Student: The target is the divalent cation tolerance protein CutA from Tissierellia: MMYIKVEVFIPEQYEKNLIDALNTQGLLGAGAYDYVYASTKVMGHWRPLAGSKPFIGQTGALCGSKELKLEFRIQKNQKNVAESIIRRNHPYEEPIINFIELI

The starting antibody Fv, numbered sequentially along each chain, is: VH: EVKLVESGGGLVQPGGSLRLSCATSGFTFSDQFMAWVRQPPGKALEWLAFIKNKRNYYTTDYSASVKGRFTISRDNSQSILYLQMNTLRAEDSATYYCARDDKELGALEYWGQGTLVTVSA VL: QVLMTQTPLSLPVSLGDQASISCRSSQSPLDYGPHASREWYLQKPGQSPKLLIYKASNRLSGVPDRFSGSGSGTDFTLKISRVEAEDLGVYYCFQKLLVTRTFGGGTKLEIK

Tutor: Every structure and binding outcome here is a prediction, and none comes from measurement.

Student: Would VH R55K with VH Y57M strengthen how the binder grips the target?

Tutor: Yes, the pair strengthens predicted binding. VH R55 sits near the like charge of target R87, whereas the lysine only grazes target E83 and R87, which may ease repulsion. The methionine lies against target helix residues E83, S84 and R87, as the tyrosine does. VH K52 and N56 also gain hydrogen bonds, to the target's E93 backbone and to E94 respectively. Neither replacement can be credited alone, and this variant becomes the parent.

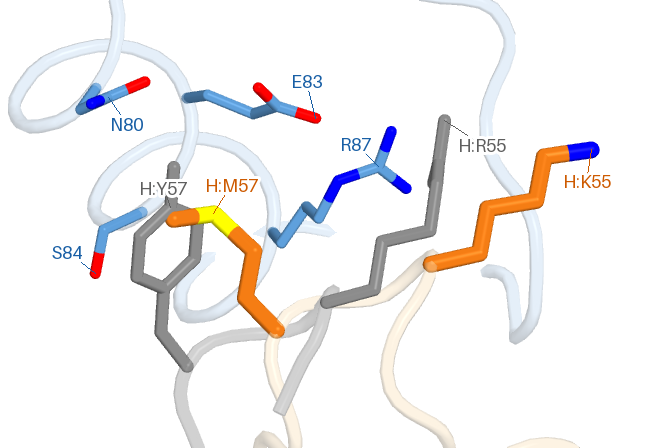
VH Y57M and R55K beside target N80, E83, S84 and R87, with old side chains gray, new ones orange and target residues blue. Dashes in these pictures mark polar contacts in a single prediction; the description keeps to bonds found in a majority of the models.

Student: Would VL H35F with VL L98T tighten or loosen the grip?

Tutor: Loosen it greatly, by prediction. In the parent, VL H35 rests against target Y92, and VL L98 against target Y14 and P91. A small, polar threonine may cover those rings poorly, but the variant has no reliable modelled placement, so its contacts are unknown.

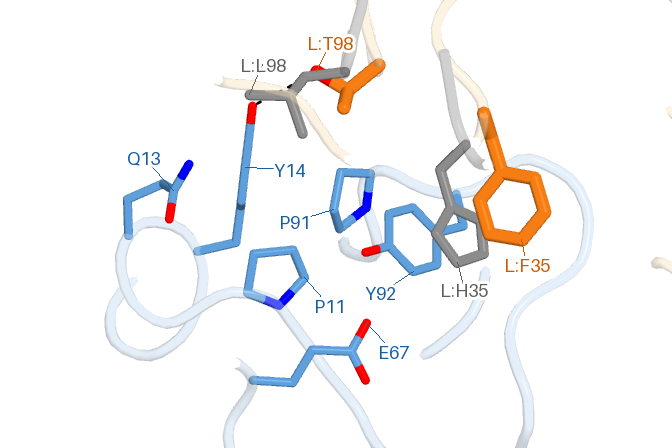
VL L98T and H35F with target P11, Q13, Y14, E67, P91 and Y92.

Student: Does combining VH K52M and T59D with VL D31Y and H35F strengthen the hold?

Tutor: No, predicted binding gets far weaker, and no dependable complex emerges. Methionine cannot supply the hydrogen bonds that VH K52 makes to the backbone of target Y92 and E93. The other replacements alter residues that meet target R87, R88 and Y92 or brush S65. VL H35F again accompanies a large loss, but it is not isolated.

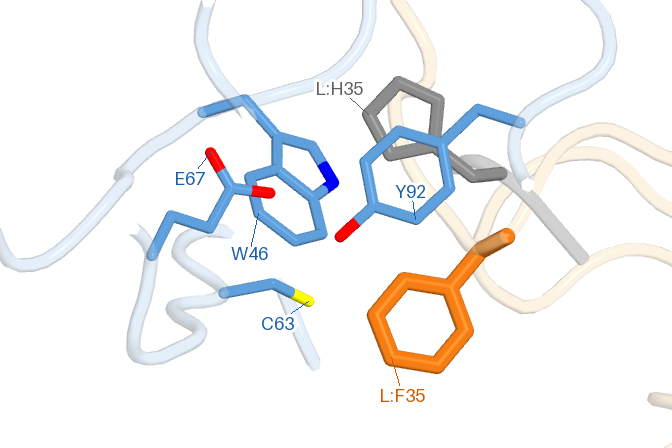
VL H35F with target W46, C63, E67 and Y92.

Student: Is binding better after VH D101R and VL K96R, or not?

Tutor: Better, yes, in the prediction. VH D101 holds a negative charge near target E93, and arginine turns that mismatch into a salt bridge. VL R96 keeps the lysine's packing and salt bridge with the same glutamate. The charge reversal is a plausible cause, though both replacements come together and neighboring contacts shift. This is the new parent.

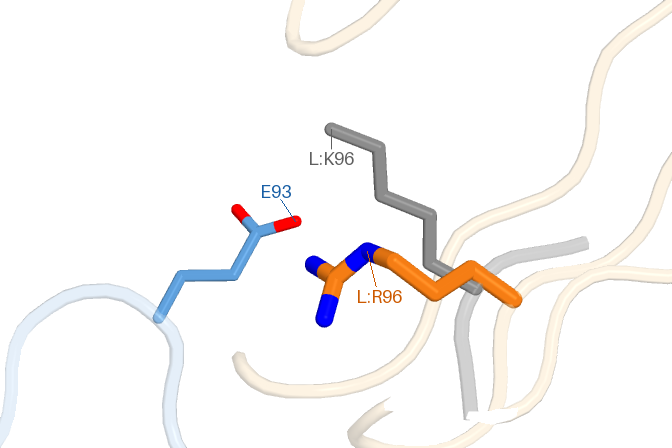
VL K96R with target E93.

Student: Label the VH K52H variant as gain, loss or neutral for binding.

Tutor: A predicted loss. Histidine still lies against target E93 but lacks the lysine's hydrogen bonds to the backbone of target Y92 and E93. A long, charged donor seems to suit this spot, and a new contact between VH K103 and target E94 does not compensate.

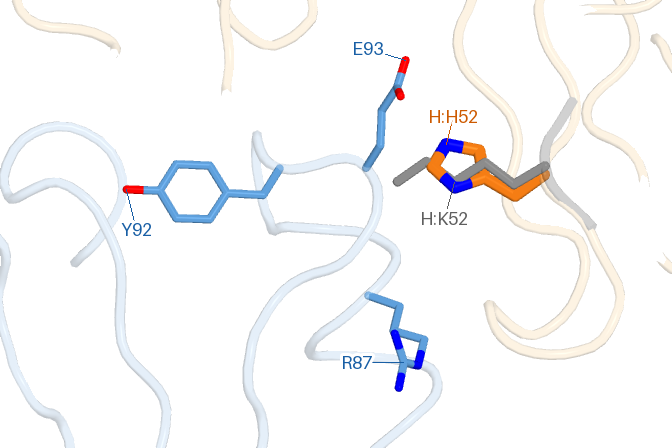
VH K52H with target R87, Y92 and E93.

Student: Tell me if VH F50H with VL R96D compromises binding.

Tutor: Yes, predicted binding is severely compromised. Both parent residues touch target E93, and VL R96 forms a salt bridge with it. Aspartate would probably repel that glutamate, although the variant's position on the target is too uncertain to confirm this.

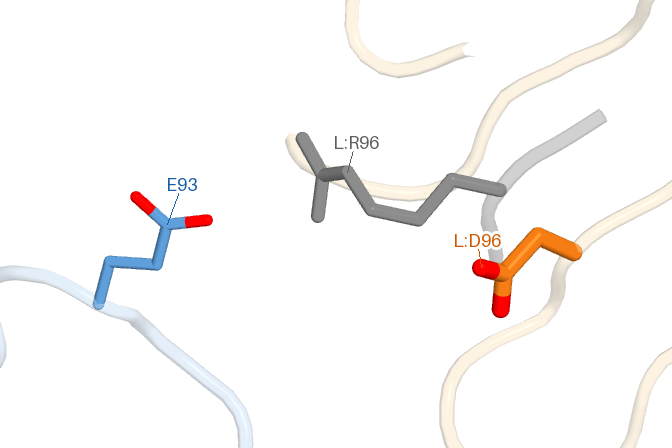
VL R96D with target E93.

Student: Would VH R101Y with VL P29I, L30Y and P34L strengthen the grip?

Tutor: No, they weaken the modelled grip. The VL replacements preserve contact with target W46, F55 and I56, and VL Y30 meets I56 more fully than the leucine does. VH Y101 touches and hydrogen-bonds to target E93 but gives up the salt bridge. That lost charge may outweigh the added packing.

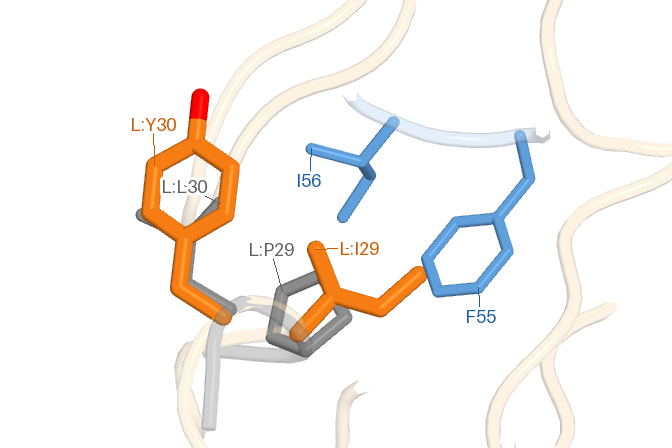
VL P29I and L30Y with target F55 and I56.

Student: Would VH K55R with VL P29A tighten or loosen the grip?

Tutor: Loosen it, the prediction says. Arginine brings back the like-charge encounter with target R87. VL P29 lies against both target F55 and I56, while alanine keeps only F55. Either change could account for the loss.

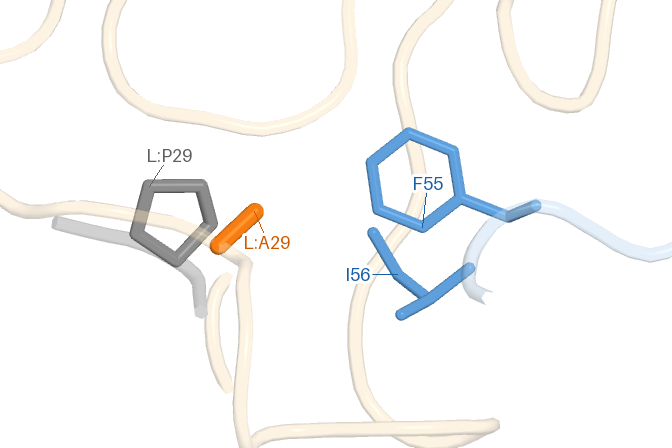
VL P29A with target F55 and I56.

Student: Does VL G33L with VL R101H strengthen the hold on the target?

Tutor: No, computed binding gets weaker. Leucine settles against target W46, F55 and I56, where glycine makes little contact, and VL Y32 and V99 gain contacts too. However, histidine trades the salt bridge from VL R101 to target E93 for a glancing touch. Again, added packing seems not to repay lost charge at E93.

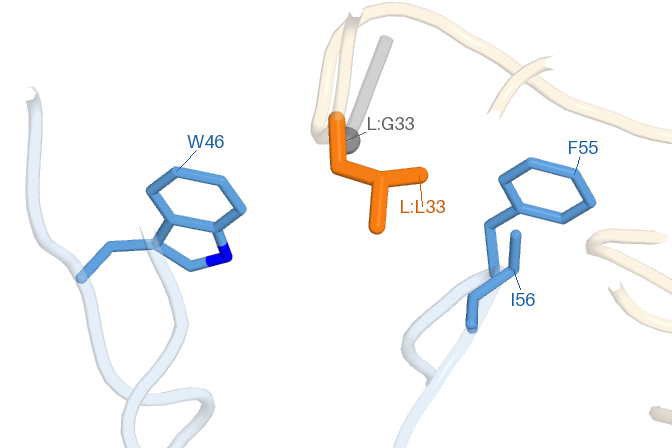
VL G33L with target W46, F55 and I56.

Student: Is binding better after VL L98Y, or not?

Tutor: Yes, it is predicted to be better. Tyrosine meets the same target residues as leucine, Y14, P91 and Y92, and its broad ring probably fits that ring-rich patch more closely. Elsewhere, VH N56 gains a hydrogen bond to target E94 and VL K55 meets target K53, while VH F50 eases off target E93. The replacement joins the parent.

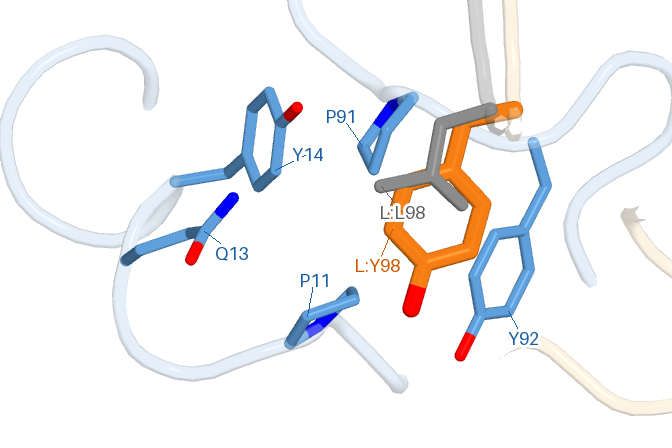
VL L98Y with target P11, Q13, Y14, P91 and Y92.

Student: Is VH M57L and R101H together with VL H35R and Y98M a gain, a loss or neutral?

Tutor: A large predicted loss, with no trustworthy arrangement to inspect. The mostly uncharged histidine is unlikely to keep the salt bridge from VH R101 to target E93, and methionine removes the ring facing target Y14, P91 and Y92. The packing of VH M57 on the target helix and VL H35 on target Y92 may suffer too.

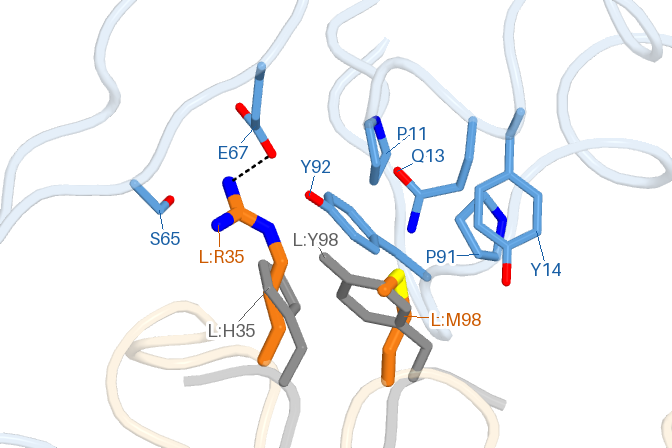
VL Y98M and H35R with target P11, Q13, Y14, S65, E67, P91 and Y92.

Student: Tell me if VH D31K compromises binding.

Tutor: No, predicted binding stays about the same. Neither side chain makes a consistent contact with the target, so added positive charge apparently needs a partner within reach to help. The parent keeps its aspartate.

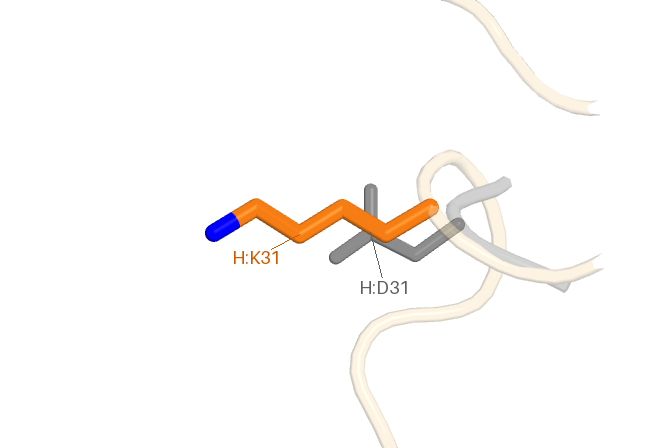
VH D31K, with no target residue near enough to draw.

Student: Would VH T59I and G106R with VL S37T and V99R strengthen the grip?

Tutor: Yes, they strengthen modelled binding. VL V99 has a backbone-to-backbone hydrogen bond with target P91. Arginine instead lies along that proline and hydrogen-bonds to the backbone of target R87, R88 and H90, at a helix end where exposed carbonyls generally welcome a positive donor. That is the likeliest contributor, though it is not isolated. VH I59 keeps the threonine's contact with target R87 and R88, VL position 37 still only skims target F55, and VH position 106 has no lasting contact either way. All four enter the parent.

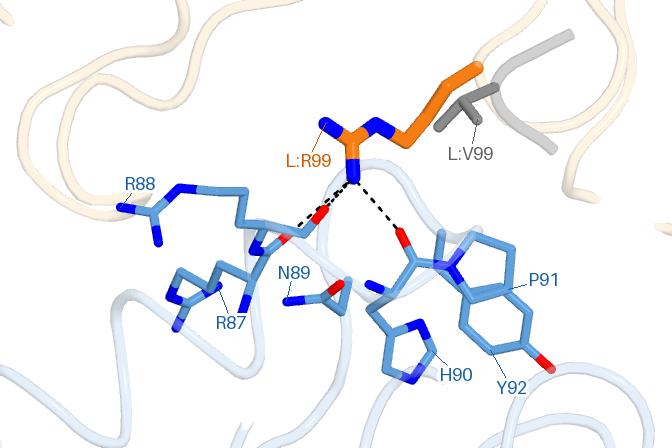
VL V99R with target R87, R88, N89, H90, P91 and Y92.

Student: Would VL A36Y tighten or loosen the grip?

Tutor: It is expected to loosen it sharply. Alanine sits against target F55, while tyrosine only brushes target F55 and I56. VL P29 and R38 lose their packing with F55, and VL Y54 loses its hydrogen bond to target K53. Other binder residues meet F55 instead, suggesting that the bulky ring forces a poorer fit.

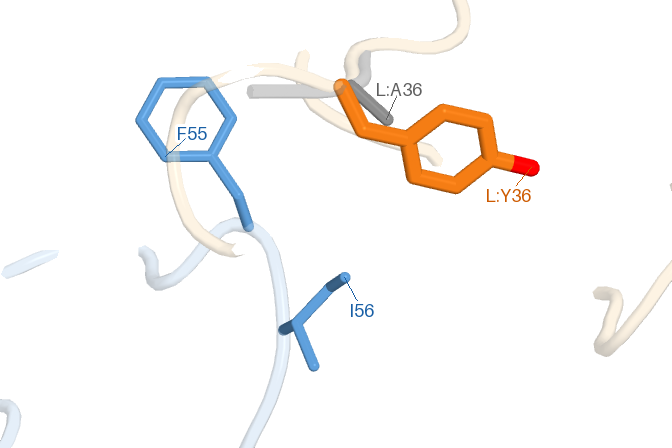
VL A36Y with target F55 and I56.

Student: Does combining VH F50P and K55N with VL R38S and R96G strengthen the hold?

Tutor: No, predicted binding gets much weaker. Glycine removes the packing and salt bridge between VL R96 and target E93, and proline drops the faint contact VH F50 has there. VL S38 still meets target F55, and VH N55 grazes target R87. Losing VL R96 is a likely cause, and a new salt bridge from VH K103 to target E94 does not rescue the variant.

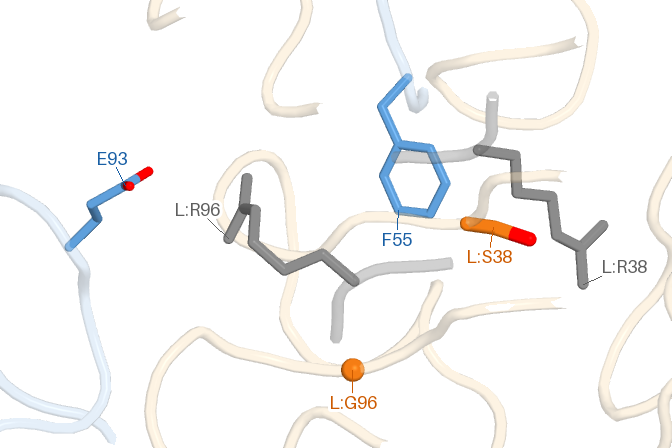
VL R38S and R96G with target F55 and E93.

Student: Which design comes out best overall?

Tutor: The current parent, which is predicted to bind far better than the start and has a confidently modelled interface. It carries VH R55K, Y57M, T59I, D101R and G106R, with VL S37T, K96R, L98Y and V99R: VH: EVKLVESGGGLVQPGGSLRLSCATSGFTFSDQFMAWVRQPPGKALEWLAFIKNKKNMYITDYSASVKGRFTISRDNSQSILYLQMNTLRAEDSATYYCARRDKELRALEYWGQGTLVTVSA VL: QVLMTQTPLSLPVSLGDQASISCRSSQSPLDYGPHATREWYLQKPGQSPKLLIYKASNRLSGVPDRFSGSGSGTDFTLKISRVEAEDLGVYYCFQRLYRTRTFGGGTKLEIK

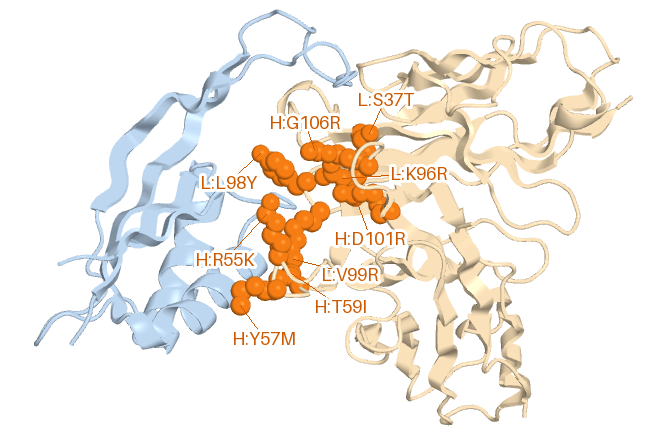
The final complex, with the target pale blue, the binder pale orange and side chains that differ from the start as orange spheres.

Student: So what does this target want from a binder?

Tutor: The predictions favor positive side chains around target E93: arginines at VH 101, VL 96 and VL 101 for salt bridges, and lysine at VH 52 to reach the backbone. They favor tyrosine at VL 98 against target Y14, P91 and Y92, and a small residue at VL 36 beside target F55. With less certainty, they support arginine at VL 99 for the helix end, methionine and isoleucine at VH 57 and 59 along the helix, and keeping VL P29 and H35.

They disfavor acidic residues near target E93, trading its salt bridges for packing elsewhere, bulk at VL 36, and possibly arginine at VH 55. Of these preferences, only those at VH 52, VL 36 and VL 98 rest on single replacements, and the rest are inferred from combinations.